Designing a nanobody against a Ligilactobacillus LpdD-like protein

The target is an LpdD-like chaperone-like domain-containing protein from Ligilactobacillus, possibly a single domain of it. The site spans strands, helices and loops, mixing hydrophobic and charged side chains.

Target sequence: MEQREFSVTLADYTITLTALQLGRDLFVSITGGDVPHIGTLTSYAKEGVLSLQQFPSHSGRVHKDNVLAERVLTTIKPYLQGNCVLTAGVHVDGITKEQIQASFTMVDQLAEKLAQWLKTEQIMTPLPQYKKS

Starting nanobody: QVQLVETGGGLVQAGGSLRLSCAASGNISNIIMMGWYRQAPGKQRELVAAITPYGFTKYADSVQGRFTISRDNAKNAVYLQMNSLTPEDTAVYFCNADIFDPDSESFFVDYWGQGTQVTVSS

Numbering is sequential along each chain, with no antibody scheme. All structures here are computed, and every verdict on binding comes from a prediction about the interface, not a measurement.

The starting binder is our first working design. Its CDR2 loop lies along the target strand carrying Leu50 and Leu52, while CDR3 reaches target Lys64 and the helix carrying Lys97.

Q: Round 1 is Ile32Leu/Phe56Tyr. In CDR1, Ile32 touches target Val67; in CDR2, Phe56 nestles among target Thr42, Leu50, Ser51, Glu70 and Leu73. What do you expect?

A: The pair is predicted to be strongly deleterious, and no reliable binding pose emerges. The pocket may lack room for a hydroxyl, but either mutation could be responsible.

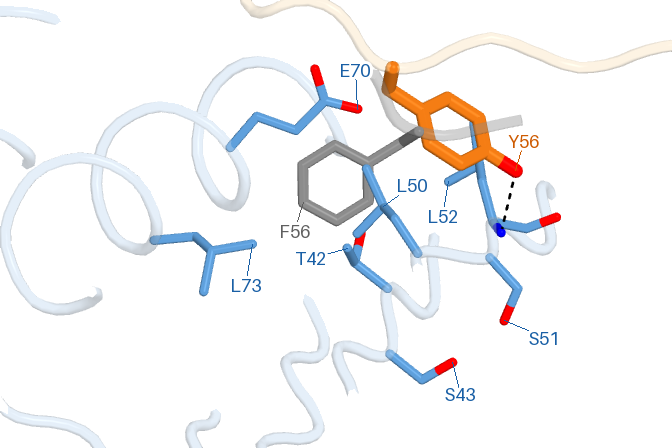
Phe56Tyr, with the old side chain gray, the new one orange, and target residues including Leu50, Glu70 and Leu73 blue. Each close-up shows one of several predicted models, with close polar atoms joined by dashes; the description keeps to bonds found in a majority of the models.

Q: In CDR3, binder Asp98 forms a salt bridge with target Lys64. What does Asp98Tyr do?

A: It is predicted to be strongly deleterious, leaving the binder's placement uncertain. Losing the charge pair is a likely cause.

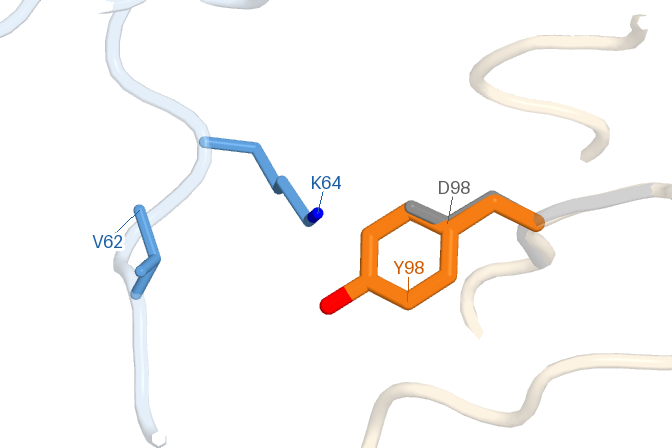
Asp98Tyr, laid onto the earlier pose, near target Val62 and Lys64.

Q: Binder Lys58, in CDR2, rests on target Leu52 and hydrogen bonds to Gln54. How does Lys58Tyr fare?

A: This mutation is predicted to be beneficial and enters the working design. The tyrosine covers target Leu50, Ser51 and Leu52 and hydrogen bonds to Glu70, plausibly suiting this leucine-bearing strand better than a charge. The pose shifts: binder Phe56 gains target Gly48, Thr74 and Lys77, binder Ile32 leaves target Val67, and binder Thr52 and Tyr54 stop packing against target Glu70.

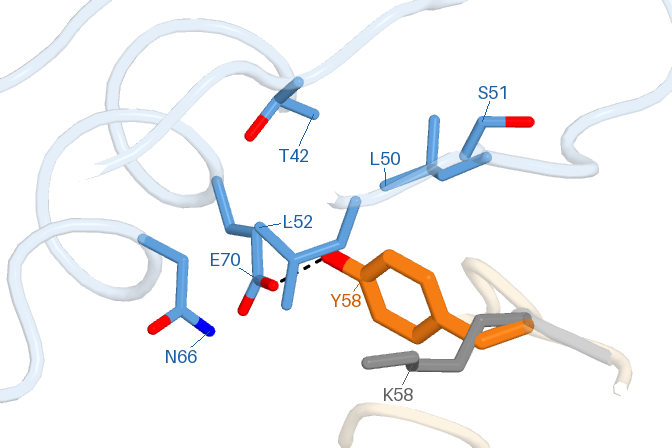
Lys58Tyr, with the old binder laid onto the new pose, beside target Leu50, Leu52 and Glu70.

Q: Binder Pro102, in CDR3, leans on target Lys97. What follows from Pro102Tyr?

A: The prediction is strongly deleterious, with no trustworthy pose. The aromatic ring may be too bulky for this spot on the helix.

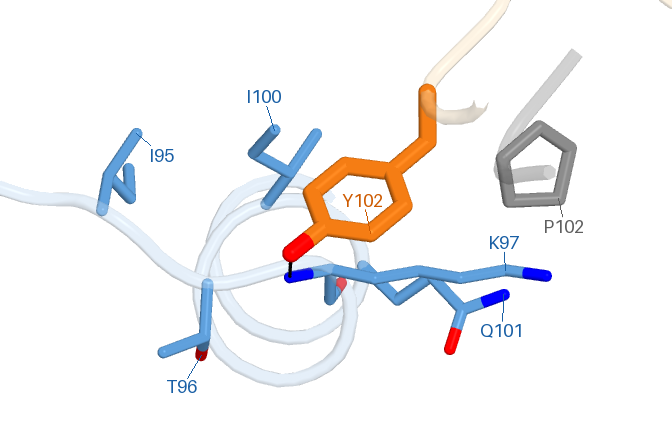
Pro102Tyr near target Lys97, Ile100 and Gln101.

Q: The backbone of binder Thr57, in CDR2, now hydrogen bonds to the backbone of target Gly48 and Leu50. What about Thr57Ile?

A: It is predicted to be neutral, and the working design keeps threonine. Isoleucine adds a contact with target Val49 and retains both bonds, so in this pose the backbone seems to matter most.

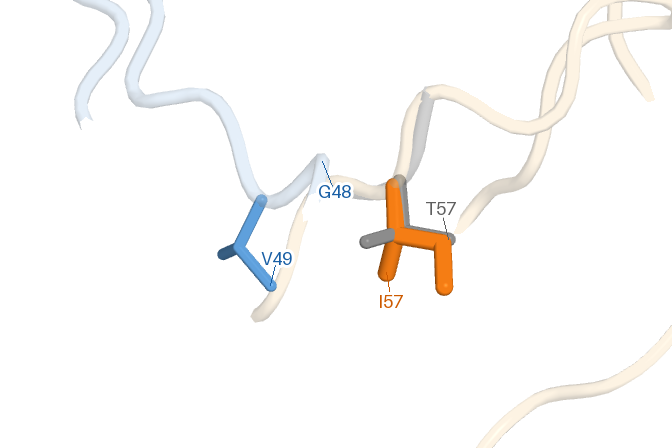
Thr57Ile beside target Gly48 and Val49.

Q: Round 6 brings Tyr58Arg/Phe108Leu. Binder Tyr58 spans the target strand and bonds to Glu70, while Phe108, in CDR3, lies against target Lys64. Which way does it go?

A: Together they are predicted to be strongly deleterious, and the binder cannot be placed with confidence. Two aromatic surfaces disappear and a positive charge returns to position 58; any of these could contribute.

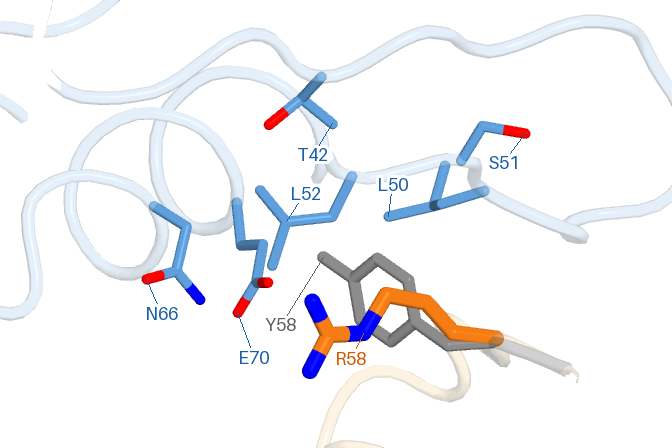
Tyr58Arg, laid onto the earlier pose, near target Leu50, Leu52 and Glu70.

Q: In CDR2, binder Tyr54 hydrogen bonds to target Arg71 and touches Thr74, while binder Gly55 grazes target Gly48. What happens with Tyr54Val/Gly55Pro?

A: A strongly deleterious effect is predicted, without a dependable pose. Valine may fall short of the helix, or proline may forbid a turn that glycine allows.

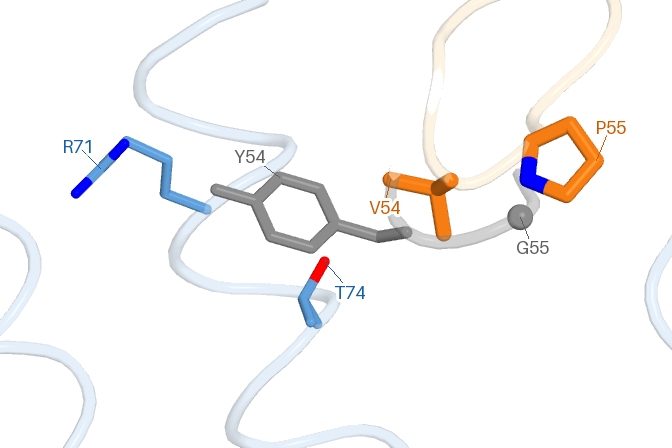
Tyr54Val/Gly55Pro with target Arg71 and Thr74.

Q: Consider Tyr58Ile/Ile99Val. Binder Tyr58 contacts target Leu50, Ser51, Leu52 and Glu70, whereas Ile99, in CDR3, has no consistent target contact. What is your guess?

A: The pair is predicted to be beneficial, and both mutations are carried forward. Ile58 settles against target Leu52 and Gln54, and Val99 still has no steady partner. The pose shifts again: binder Ile32 regains target Val67, binder Thr52 packs and hydrogen bonds with target Glu70, and binder Phe56 gives up the contacts gained in round 3. A compact hydrophobe at 58 may cover the strand without displacing its neighbours, although a contribution from Val99 cannot be excluded.

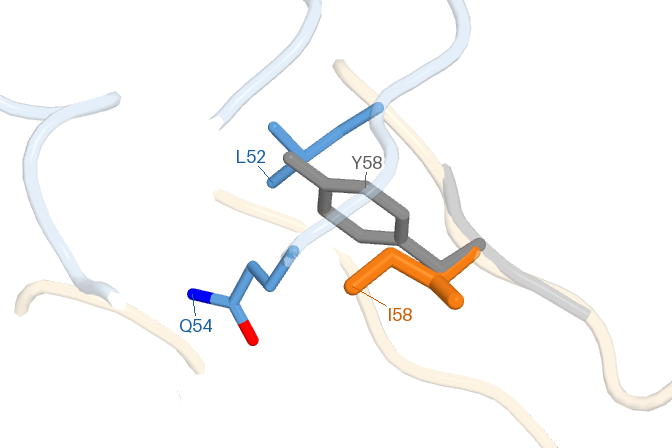
Tyr58Ile, with the old binder laid onto the new pose, beside target Leu52 and Gln54.

Q: Binder Thr57 now pairs its backbone with target Leu50 and Leu52 and makes a further hydrogen bond to the Leu50 backbone. Binder Ile58 touches target Leu52 and Gln54. How does Thr57Ile/Ile58Arg do?

A: It is predicted to be strongly deleterious. Ile57 keeps only the backbone bond to target Leu52, Arg58 trades packing for a hydrogen bond to target Gln54, and binder Phe56 loses target Tyr44. The two changes together appear to loosen CDR2 from the strand.

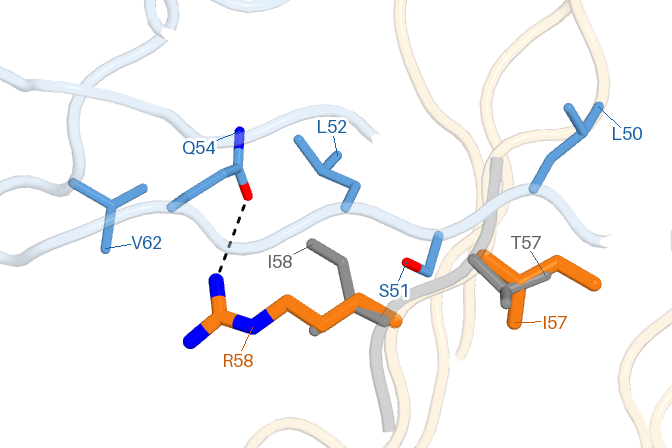
Thr57Ile/Ile58Arg along target Leu50, Leu52 and Gln54.

Q: Round 10 is Met33Glu/Thr57Ile. Met33, in CDR1, only brushes target Leu52, Gln54 and Asn66, and binder Thr57 bonds to the target strand. What results?

A: This combination is predicted to be strongly deleterious, and no convincing pose is found. A charge near target Leu52 and the loss of threonine's hydroxyl are both possible costs.

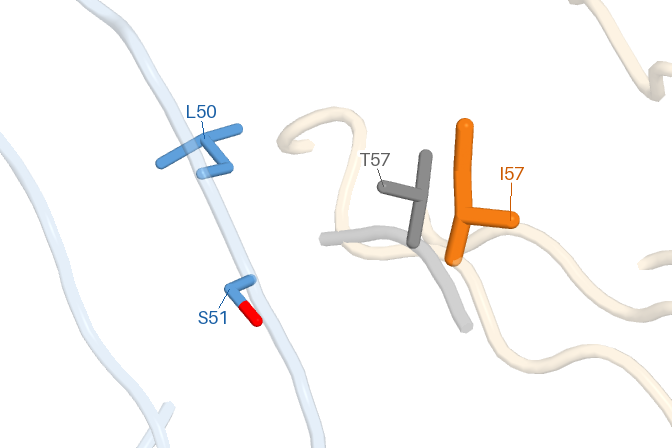
Thr57Ile beside target Leu50 and Ser51.

Q: In CDR3, binder Phe100 touches target Ile100 and Phe104, and binder Pro102 touches target Lys97. What about Phe100Leu/Pro102Leu?

A: The two leucines are predicted to be beneficial and join the working design. Leu100 keeps only target Phe104, but Leu102 reaches target Lys97, Ile100 and Gln101. They seem to share the helix surface well, though neither is tested alone.

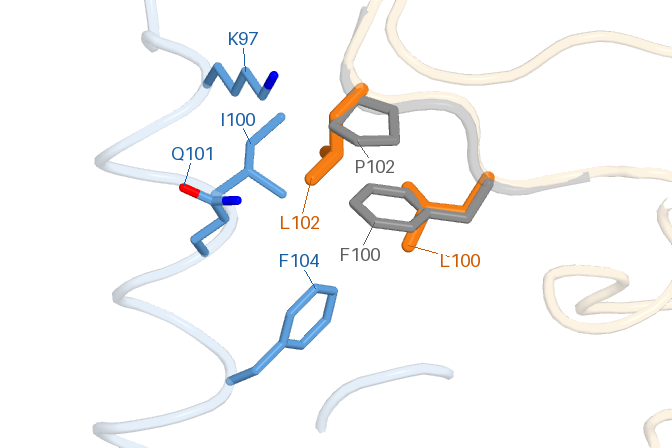
Phe100Leu/Pro102Leu against target Lys97, Ile100, Gln101 and Phe104.

Q: In this new setting, binder Asp98 both packs against target Lys64 and forms a salt bridge with it. How does Asp98Tyr fare here?

A: It is predicted to be deleterious. Tyrosine still touches the lysine but cannot pair with its charge, which, as in round 2, suggests that the carboxylate matters.

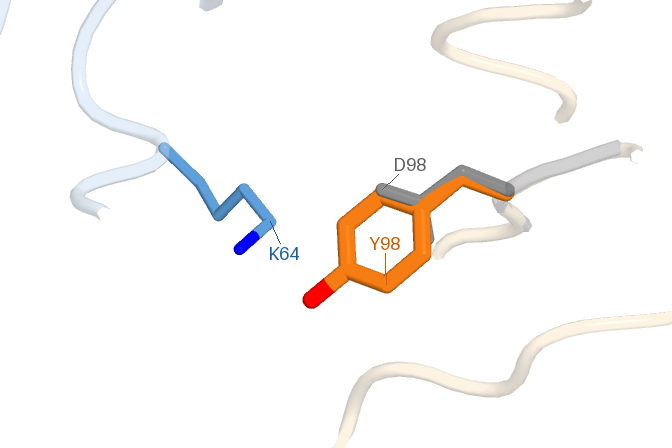
Asp98Tyr beside target Lys64.

Q: Thr57Ile/Asp98Tyr changes both the binder residue bonded to target Leu50 and Leu52 and the one paired with target Lys64. What do you predict?

A: The pair is predicted to be strongly deleterious. Tyr98 touches target Lys64 without a salt bridge, binder Phe108 loses that lysine, and Ile57 bonds only to target Leu52. Since Asp98Tyr alone costs less, Thr57Ile apparently adds harm here, perhaps by releasing target Leu50.

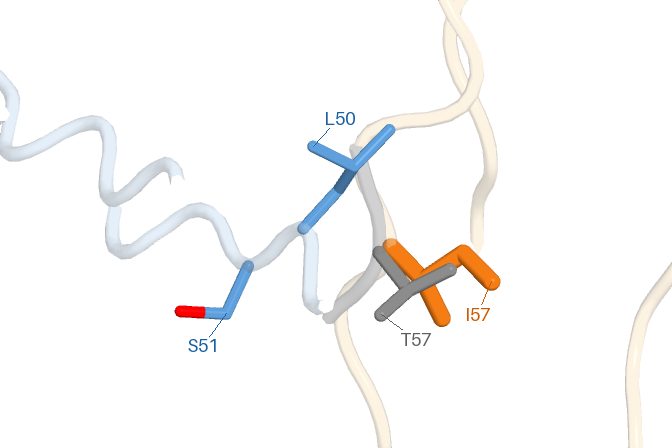
Thr57Ile with target Leu50 and Ser51.

Q: Binder Thr52 packs and hydrogen bonds with target Glu70, and binder Gly55 lightly contacts target Leu50. What does Thr52Asn/Gly55Thr do?

A: Its predicted effect is strongly deleterious, with the pose unresolved. Asparagine may meet the glutamate poorly, or a side chain at 55 may strain the turn.

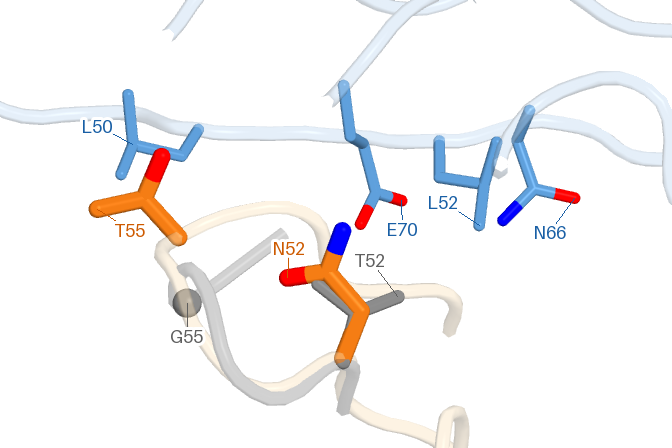
Thr52Asn/Gly55Thr, laid onto the earlier pose, near target Leu50, Asn66 and Glu70.

Q: Round 15 is Tyr54Asn/Phe107Leu. Binder Tyr54 lies on target Glu70 and Thr74, and Phe107, in CDR3, on target Lys97 and Ile100. How does it turn out?

A: These mutations are predicted to be strongly deleterious, and there is no reliable complex to inspect. Smaller side chains probably cover the two helices less well, but their effects cannot be separated.

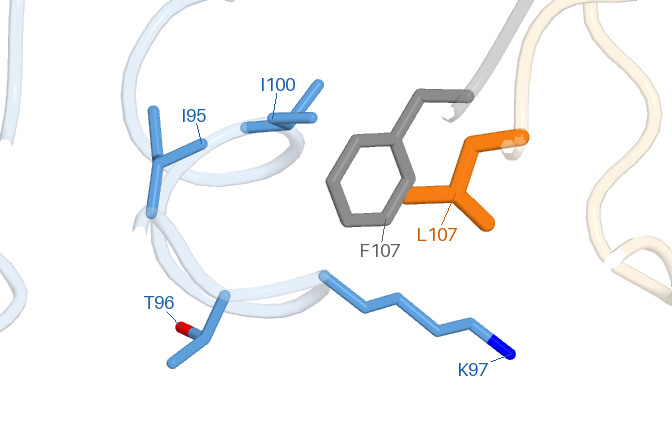
Phe107Leu, laid onto the earlier pose, near target Lys97 and Ile100.

Q: Binder Leu100 touches target Phe104, and binder Leu102 touches target Lys97, Ile100 and Gln101. What comes of Leu100Tyr/Leu102Phe?

A: The exchange is predicted to be strongly deleterious, giving no credible pose. Crowding by a ring at 102 would agree with round 4, although Tyr100 may also be at fault.

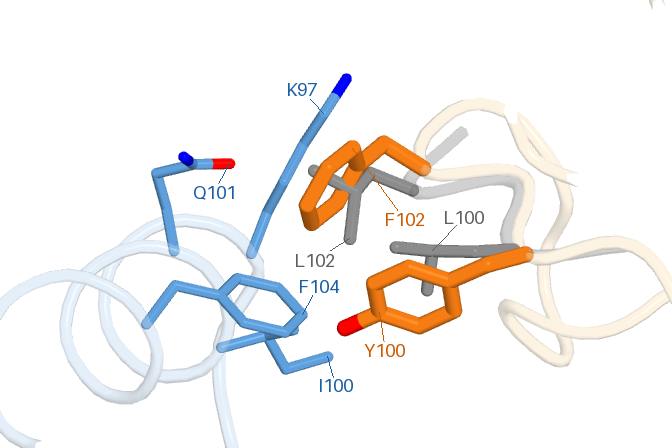
Leu100Tyr/Leu102Phe against target Lys97, Ile100, Gln101 and Phe104.

Q: Binder Thr52 packs and bonds with target Glu70, and binder Thr57 bonds with target Leu50 and Leu52. What about Thr52Ser/Thr57Ile?

A: This is predicted to be deleterious. Ser52 keeps the hydrogen bond but loses the packing, while Ile57 keeps both backbone pairings but loses the extra bond to target Leu50. A missing methyl, a missing hydroxyl, or both may explain it.

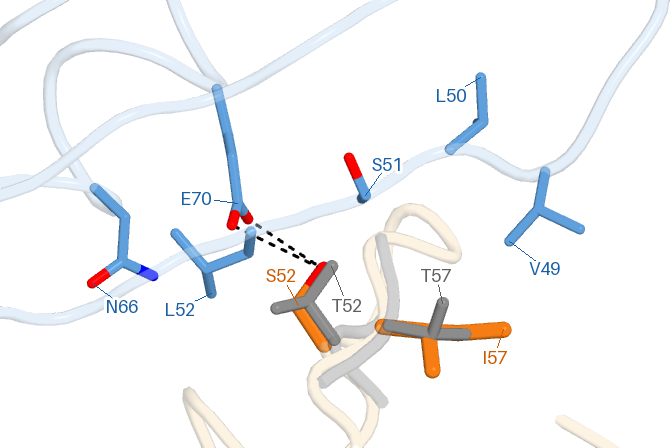
Thr52Ser/Thr57Ile near target Leu50, Leu52 and Glu70.

Q: Binder Met33 makes only glancing contact with target Leu52, Gln54 and Asn66. What does Met33Glu do alone?

A: It is predicted to be deleterious, even though the glutamate gains a hydrogen bond to target Gln54 and a salt bridge with target Lys64. The contacts do not explain this; stripping water from the charge may cost more than they return.

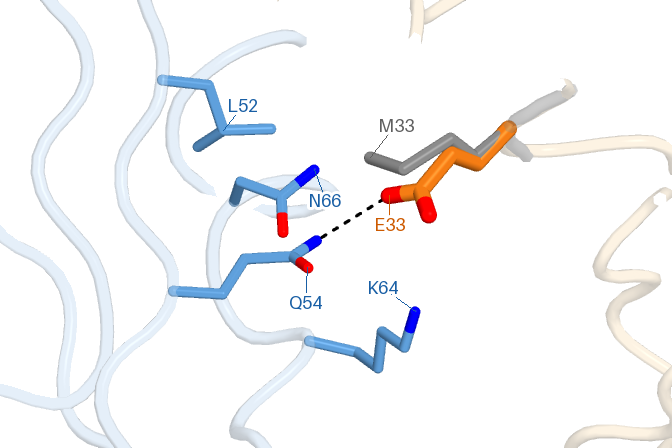
Met33Glu among target Leu52, Gln54, Lys64 and Asn66.

The best design overall is the working design from round 11, which differs from the start by Lys58Ile/Ile99Val/Phe100Leu/Pro102Leu. It is predicted to be far better than the starting nanobody, with moderate confidence in its modelled interface.

Final sequence: QVQLVETGGGLVQAGGSLRLSCAASGNISNIIMMGWYRQAPGKQRELVAAITPYGFTIYADSVQGRFTISRDNAKNAVYLQMNSLTPEDTAVYFCNADVLDLDSESFFVDYWGQGTQVTVSS

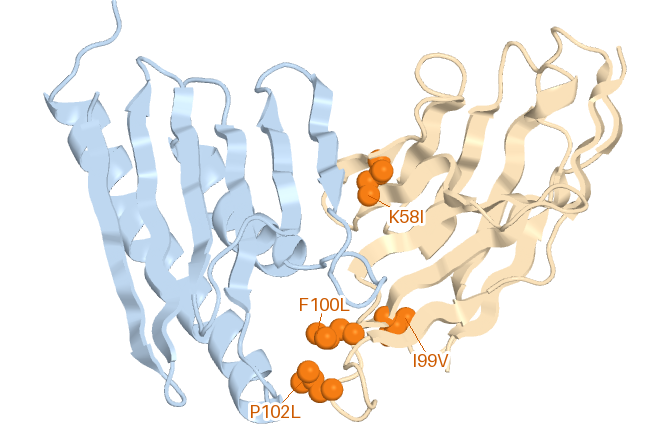
The whole final complex, with the target pale blue, the binder pale orange, and side chains that differ from the start as orange spheres.

Along the target strand, the predictions favor backbone pairing with Leu50 and Leu52, supported by threonine at binder position 57 and an uncharged, hydrophobic side chain at 58, best seen as isoleucine alongside Val99. Nearby they favor keeping binder Phe56 in its pocket, Thr52 and Tyr54 against target Glu70, and glycine at 55, though the evidence for these comes from paired mutations.

In CDR3, the predictions favor a negative charge at 98 facing target Lys64, leucines at 100 and 102 on the target helix from Lys97 to Phe104, and, less certainly, the binder's phenylalanines at 107 and 108. They argue against tyrosine at 98, aromatic rings at 102, glutamate at 33, and the combinations carrying isoleucine at 57 or arginine at 58.